# Antibody Fv mutations at the interface with cytochrome b561

The target is cytochrome b561 from Pseudomonadaceae.

Target sequence: MIRFHGQAATHNAGLLIGRLCRHFHHKGSIETMEDGAQVRFDFGQCRMRAVAEHLLLDCQVADEPAGQRMRFVLEDHLLRFARHETLQLEWQAAPLEDDA

Starting Fv, with heavy chain (HC) and light chain (LC) each numbered sequentially: VH: EVQLQESGPSLVKPSQTLSLTCSVTGDSVTDGFWSWIRKFPGNKLEYMGYIDEEGDTKYHPSLKSRISITRDTSKNQYYLQLNSVTTEDTATYYCARWDDGYWGQGTSVTVSS VL: DIVLTQSPATLSVTPGDSVSLSCRASQSVDYALHWYQQKSHESPRLLIKYASSSMSGIPSRFSGSGSGTDFTLSINSVETEDFGMYFCQQDYKNRSTFGGGTKLEIK

Predicted complex (target, then binder):
Amino acid sequence: MIRFHGQAATHNAGLLIGRLCRHFHHKGSIETMEDGAQVRFDFGQCRMRAVAEHLLLDCQVADEPAGQRMRFVLEDHLLRFARHETLQLEWQAAPLEDDA
Amino acid sequence: EVQLQESGPSLVKPSQTLSLTCSVTGDSVTDGFWSWIRKFPGNKLEYMGYIDEEGDTKYHPSLKSRISITRDTSKNQYYLQLNSVTTEDTATYYCARWDDGYWGQGTSVTVSS
Amino acid sequence: DIVLTQSPATLSVTPGDSVSLSCRASQSVDYALHWYQQKSHESPRLLIKYASSSMSGIPSRFSGSGSGTDFTLSINSVETEDFGMYFCQQDYKNRSTFGGGTKLEIK
């Protein structure tokens, strides 16, 4: 299990999360929460939060190829939903919990 | 549950404007990215462009000077206009929503004198 | 534009055979490669998104693999309903193109 984080500076984190929720809601792959949402793919899951002037992403995947796919899919959707806003996602590995 | 249906003329003369309608049910045309795609004789598919949730558009560069995609949110429809058509624009035209595989049934358009 | 080359152009098989269809991109599309089935007189049906993610309701005999430039759609134990055209599509950075298709036909 691999965990990693993403973030983007944006004035519109809540709107972006809302757009993602609407997009994935018909596919049965998203769950809303008090401070954001969680999206599940067959290759992993991502928790999204709007905090201050940031969109925060907390991802869990099975292995490194799944992590590459997760980052790609999240960037692809978020960049399309950002429309006219220039969104730059920055990724970093999470502190290791248990290597398994 | 989301359904898309193309409608419009099946025959258009060269130099005229092709106008097609996509009627959407089961979701709002303001939710998602809504595309036009065409299939030429010989099974070649071409992505023409889309209209996004804010009403902004992106078009294939080769069509940019003659294509327009618009919408009417009160009718839950979006539209294709293709100006100055030639016989090379003869195709089956599909409307589709990005990323979830909802496509219309397609409408055959012939451009001929 | 990114060119997608599908091979073979035609694949003749007997129901029960297992087959692989190839799609090769002229430059990397990362995971932005999707597979469609189109039967005669029908609209395209999306089978696989992002190289290997199956759409809801797609039989488990369909699977996708690959990334970058080389992609494969596999059909394990072809059924009579599977005959038709198969297209790959890339939409890397909003600039979508389609492959020329592979016709899967009965032998």

All structures and binding effects described here are computed, not measured.

## CDR-L1, CDR-H1 and CDR-L3 against the target helices

Predicted binding strength for the LC Y31W variant is lower than for the reference, which at this stage is the starting design. LC Tyr31, in CDR-L1, packs against target Gln68, Arg69 and Phe72. The tryptophan variant cannot be placed with confidence, so its contacts offer no explanation.

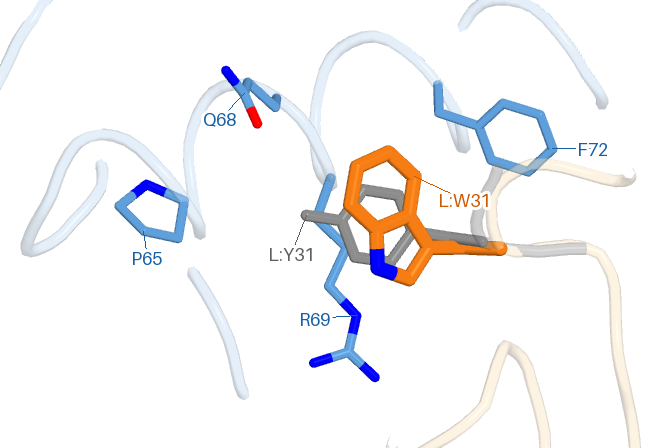
LC Y31W beside target Pro65, Gln68, Arg69 and Phe72, with the old side chain in gray, the new one in orange and target residues in blue. Only one of the repeated predictions is pictured each time, with dashes for its possible hydrogen bonds; the text follows the consensus of the predictions, so the two can differ.

The predicted effect of HC D31S on binding is roughly neutral. HC Asp31, in CDR-H1, lies against target Arg22 and forms a salt bridge with it. Serine keeps the contact without the charge pairing, and LC Asp91 is no longer close to the similarly charged target Asp76. Either the bridge contributes little or the two changes offset each other. The reference keeps aspartate.

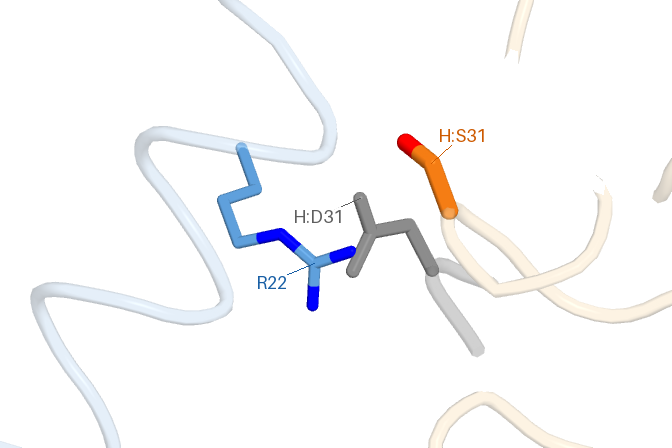
HC D31S beside target Arg22.

Against the reference, LC D91V is predicted to underperform by a wide margin. LC Asp91, in CDR-L3, holds target Arg80 through a salt bridge and a backbone hydrogen bond, despite the nearby negative charge of target Asp76. No reliable pose emerges for the variant. A branched, nonpolar side chain may suit this charged site poorly, but that remains an inference.

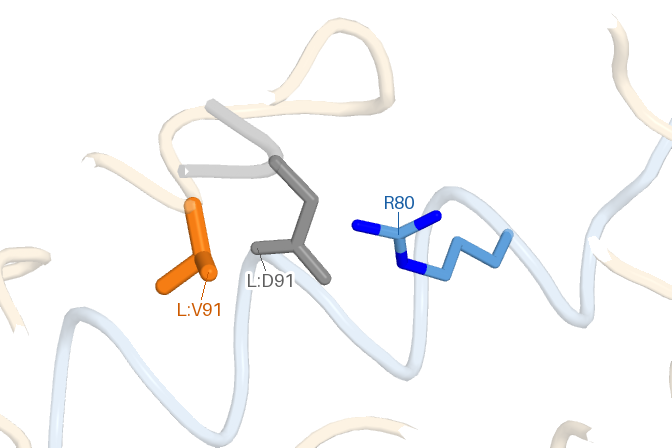
LC D91V beside target Arg80.

Modelled binding strength for HC F33Y is about level with the reference. HC Phe33, in CDR-H1, rests on target Arg80 and Phe81, whereas tyrosine touches only Phe81. The salt bridge from LC Asp91 to target Arg80 also disappears, which suggests that losing this bridge would not by itself account for the valine result. Phenylalanine stays.

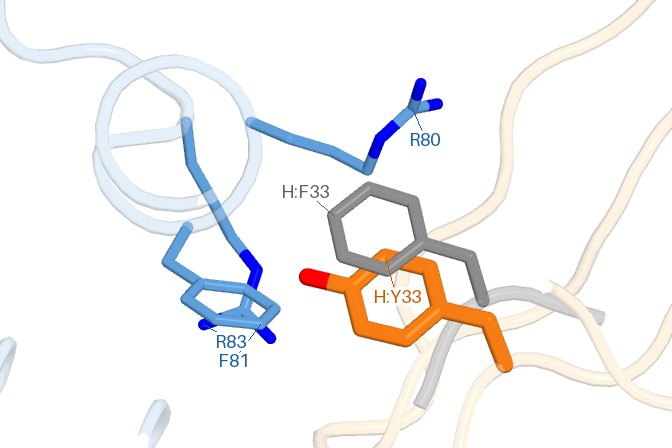
HC F33Y beside target Arg80, Phe81 and Arg83.

## CDR-H2 near target Arg83

The computed effect of HC D52Q on binding is positive. HC Asp52 packs against Arg83, in a target loop, and forms a salt bridge with it. The longer, neutral glutamine makes a hydrogen bond to that arginine instead. Because HC Glu53, Glu54 and Asp56 are all nearby in the loop, removing one charge may ease repulsion while preserving a polar contact. This variant becomes the reference.

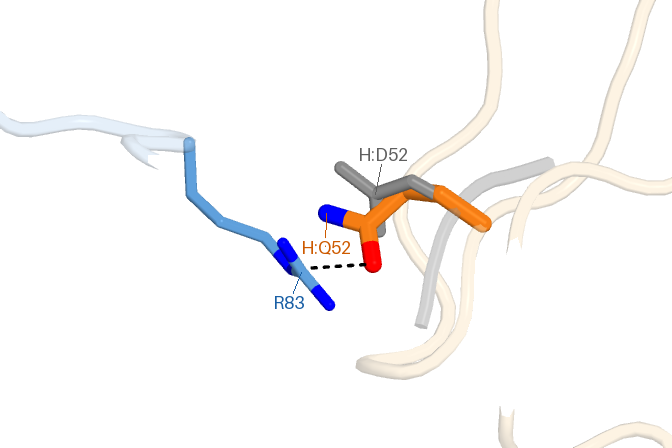
HC D52Q beside target Arg83.

Adding HC E53Q gives a variant that is predicted to outperform the new reference. With Gln52 in place, HC Glu53 contacts target Arg83 and pairs with its charge. Glutamine gives up that interaction and settles against target Phe81. An uncharged amide is probably easier to accommodate beside an aromatic ring, and it further thins the acidic cluster. The reference now carries both glutamines.

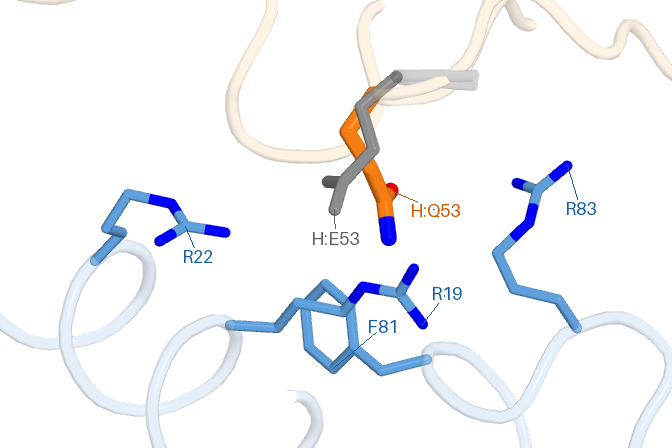
HC E53Q with target Arg19, Arg22, Phe81 and Arg83.

## CDR-L1 around target Phe72

Predicted binding strength for LC Y31I is far below that of the reference. LC Tyr31 now donates or accepts a hydrogen bond at target Gln68, in addition to packing on Gln68, Arg69 and Phe72. Isoleucine loses that bond and the Arg69 contact.

The change spreads: LC Ser52 loses its hydrogen bond to target Arg69, and LC Tyr50 loses both a hydrogen bond to target Asp76 and its packing on His77. New contacts from HC Asp31 to target His25, HC Trp98 to target Asp76 and LC Ser53 to target Arg69 evidently do not compensate. A short, branched side chain seems unable to replace the flat ring.

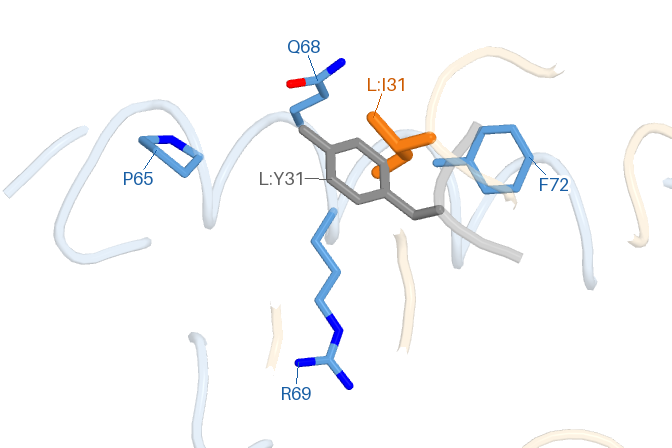
LC Y31I beside target Pro65, Gln68, Arg69 and Phe72.

The modelled effect of LC Y31E on binding is strongly negative. Of the tyrosine's partners, glutamate retains only target Phe72, and it forms no salt bridge with target Arg69. LC Ala32 also leaves target Phe72, and LC Tyr50 leaves target His77. HC Trp98 and LC Ser53 gain the same contacts as with isoleucine, and LC Lys49 moves away from the like charge of target Lys27. Ring packing appears to be worth more here than a complementary charge.

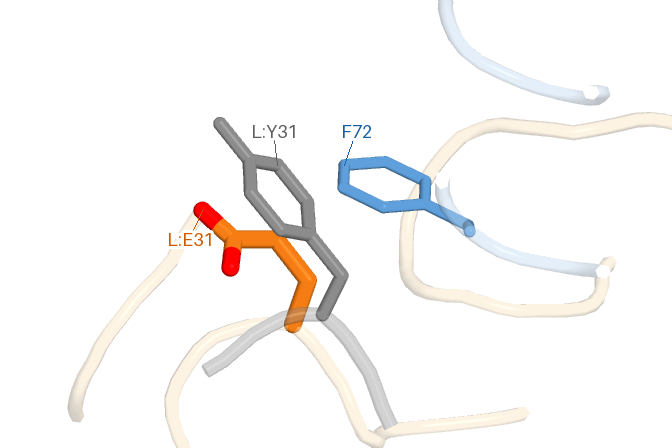
LC Y31E beside target Phe72, with the old binder superimposed on the new pose.

LC D30L is expected to underperform the reference. Both the original aspartate and the leucine touch target Phe72, so the greasier side chain finds no additional partner. Meanwhile, LC Asn94 loses its hydrogen bond and packing with target Arg80, which may contribute to the decline.

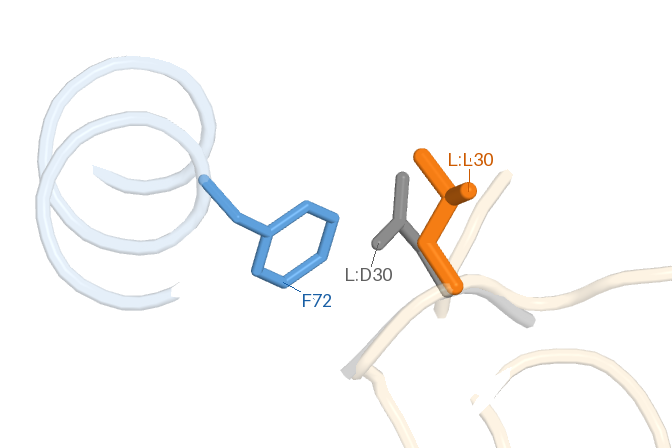
LC D30L beside target Phe72.

Computed binding strength for LC Y31F is about the same as for the reference. Phenylalanine lacks the hydrogen bond to target Gln68 but preserves the packing on Gln68, Arg69 and Phe72, and LC Tyr50 gains packing on target Asp76. The comparison suggests that the ring matters and the hydroxyl is dispensable. The reference retains tyrosine.

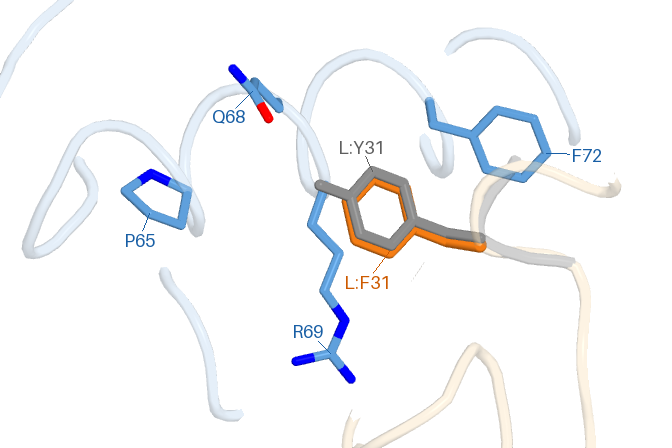
LC Y31F beside target Pro65, Gln68, Arg69 and Phe72.

The predicted effect of LC Y31W, now made alongside the two HC glutamines, is again negative. Tryptophan covers target Gln68, Arg69 and Phe72 but makes no hydrogen bond to Gln68. Since phenylalanine lacks that bond without penalty, the larger ring's size or shape is the likelier cause.

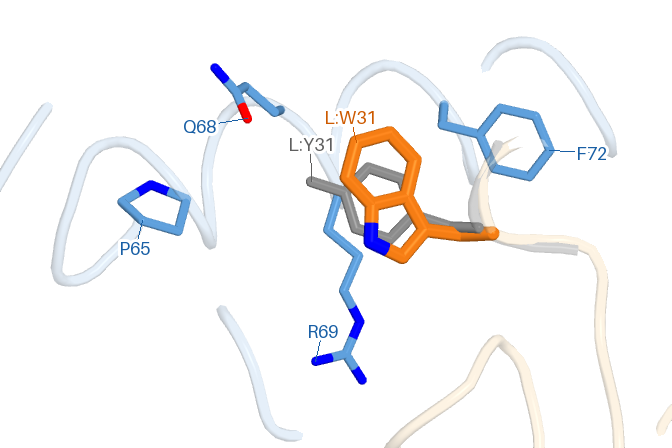
LC Y31W beside target Pro65, Gln68, Arg69 and Phe72.

## The light-chain loops and CDR-H3

In the predictions, LC N94Y falls short of the reference. LC Asn94, in CDR-L3, packs against target Arg80 and hydrogen-bonds to it, while tyrosine only grazes it. Aromatic rings can stack on arginine, but this position seems better suited to a compact polar group.

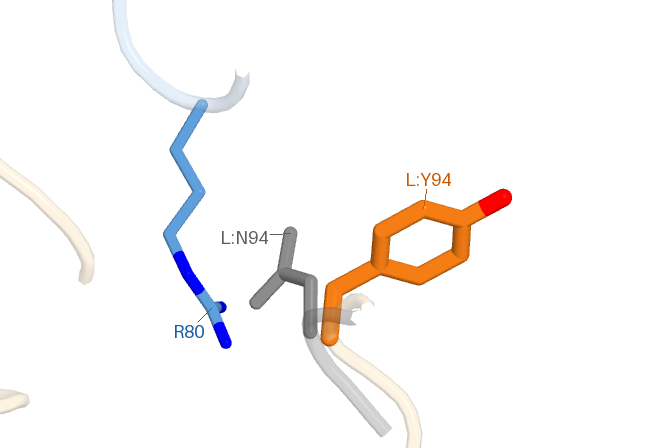
LC N94Y beside target Arg80.

Modelled binding strength for LC S53R is much lower than for the reference. LC Ser53, in CDR-L2, hydrogen-bonds to both target Asp42, in a loop, and target Arg69, in a helix. Arginine forms a salt bridge with Asp42 and packs on Asp42 and Phe43, but the bond to Arg69 is lost, as is the packing of LC Tyr31 on that residue.

Elsewhere, HC Thr30 gains a backbone hydrogen bond to target Arg22, and LC Lys49 moves away from target Lys27. These apparent gains may be outweighed by the cost of placing a long, positive side chain next to target Arg69.

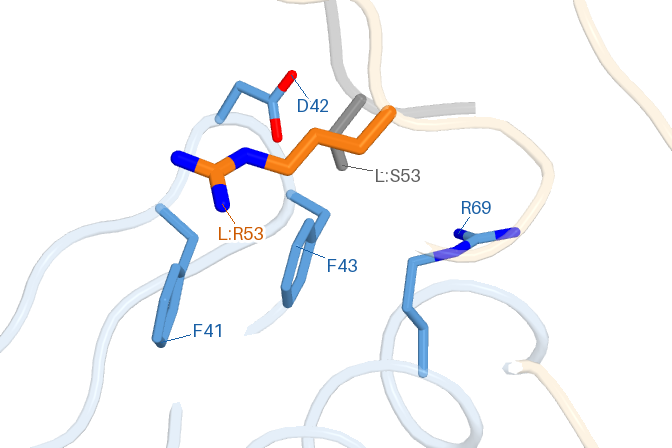
LC S53R with target Phe41, Asp42, Phe43 and Arg69.

The computed effect of LC D30I on binding is negative. Isoleucine touches target Phe72 just as aspartate does, while LC Ser53 loses its hydrogen bond to target Asp42. As with leucine, added hydrophobicity in this CDR-L1 position brings no new partner and coincides with the loss of a polar contact elsewhere.

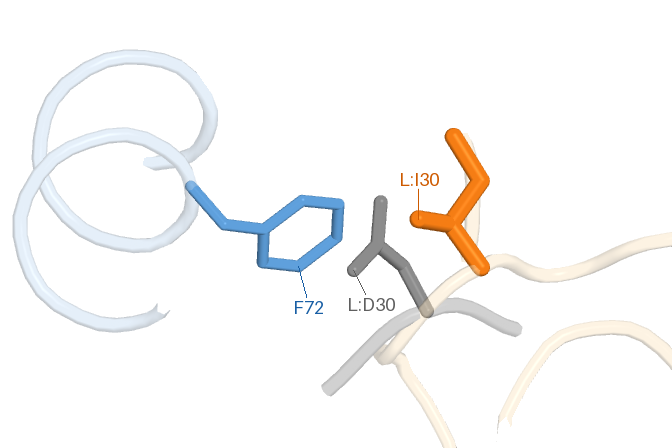
LC D30I beside target Phe72.

HC D99E is predicted to outperform the reference. HC Asp99, in CDR-H3, hydrogen-bonds to target His23 and His77, packs on His23, and engages target Lys27 through a salt bridge and a backbone hydrogen bond. Glutamate keeps both histidine hydrogen bonds, shifts its packing to His77 and releases Lys27, which forms a salt bridge with HC Asp100 instead.

In addition, LC Tyr50 gains packing on target Asp76, LC Lys49 is no longer near target Lys27, and HC Asp56 stops packing on target Arg83. The extra methylene may let the two CDR-H3 acids divide the work, one serving the histidines and the other the lysine. This variant becomes the reference.

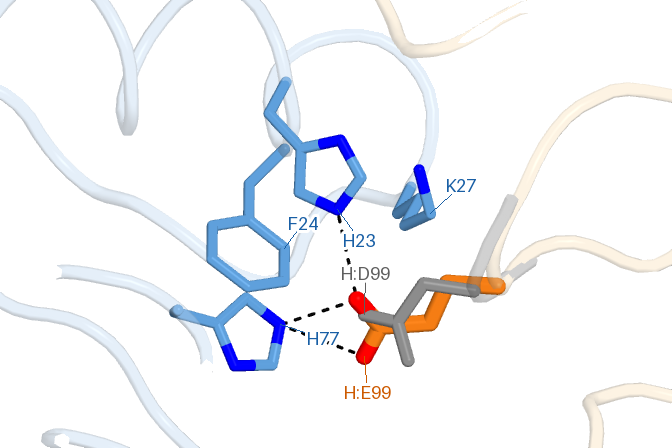
HC D99E with target His23, Phe24, Lys27 and His77.

Predicted binding strength for LC D30R is far lower than for the reference. Arginine keeps the aspartate's contact with target Phe72 and adds a salt bridge to target Glu75. However, HC Trp98 loses its packing on target Phe81 and LC Tyr50 its packing on target Asp76, while LC Asp91 moves away from the like charge of Asp76. A new ion pair at the edge may come at the expense of the central fit, although the contacts do not fully explain so large a decline.

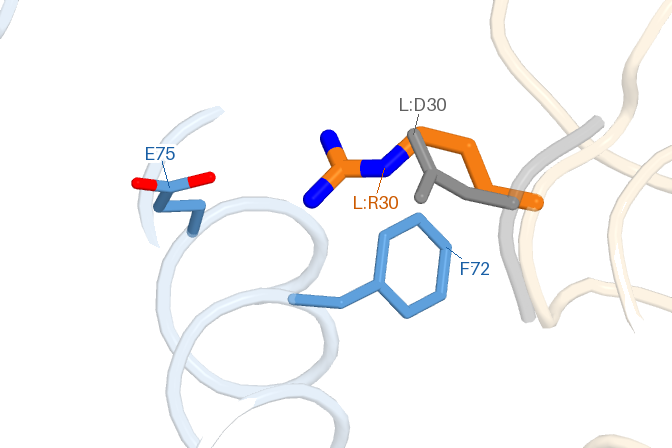
LC D30R beside target Phe72 and Glu75.

## The interface as a whole

The best design combines HC D52Q, E53Q and D99E with an unchanged LC. It is predicted to bind far better than the starting design, and its modelled interface is moderately confident.

Final sequence: VH: EVQLQESGPSLVKPSQTLSLTCSVTGDSVTDGFWSWIRKFPGNKLEYMGYIQQEGDTKYHPSLKSRISITRDTSKNQYYLQLNSVTTEDTATYYCARWEDGYWGQGTSVTVSS VL: DIVLTQSPATLSVTPGDSVSLSCRASQSVDYALHWYQQKSHESPRLLIKYASSSMSGIPSRFSGSGSGTDFTLSINSVETEDFGMYFCQQDYKNRSTFGGGTKLEIK

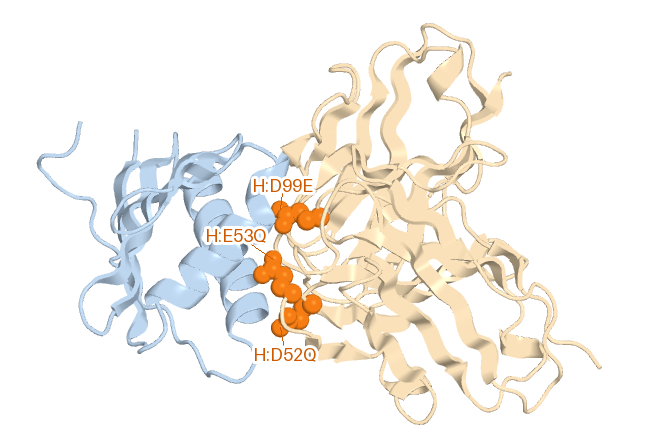
The final complex, with the target in pale blue, the binder in pale orange and side chains that differ from the start as orange spheres.

The predictions favor aromatic packing on the target's helices. HC Trp98 covers target His23, His77, Arg80 and Phe81, and LC Tyr50 covers target Phe72, Val73, Asp76 and His77, though neither is tested by mutation. Tyrosine or phenylalanine suits HC position 33 and LC position 31. At the latter, tryptophan is disfavored, and isoleucine and glutamate strongly so.

Around the target's basic residues, the predictions favor selective use of negative charge. Glutamate at HC position 99 serves target His23 and His77, leaving HC Asp100 to pair with target Lys27. Neutral glutamines are preferred at HC positions 52 and 53, while HC Glu54 pairs with target Arg19 and Arg22, and HC Asp56 with target Arg83.

On the LC, the predictions favor keeping small polar side chains: Asp30 by target Phe72, Ser53 by target Asp42, and Asp91 and Asn94 at target Arg80. They argue against the hydrophobic or bulky replacements tried at these sites, and against arginine at LC positions 30 and 53 even though each creates a salt bridge.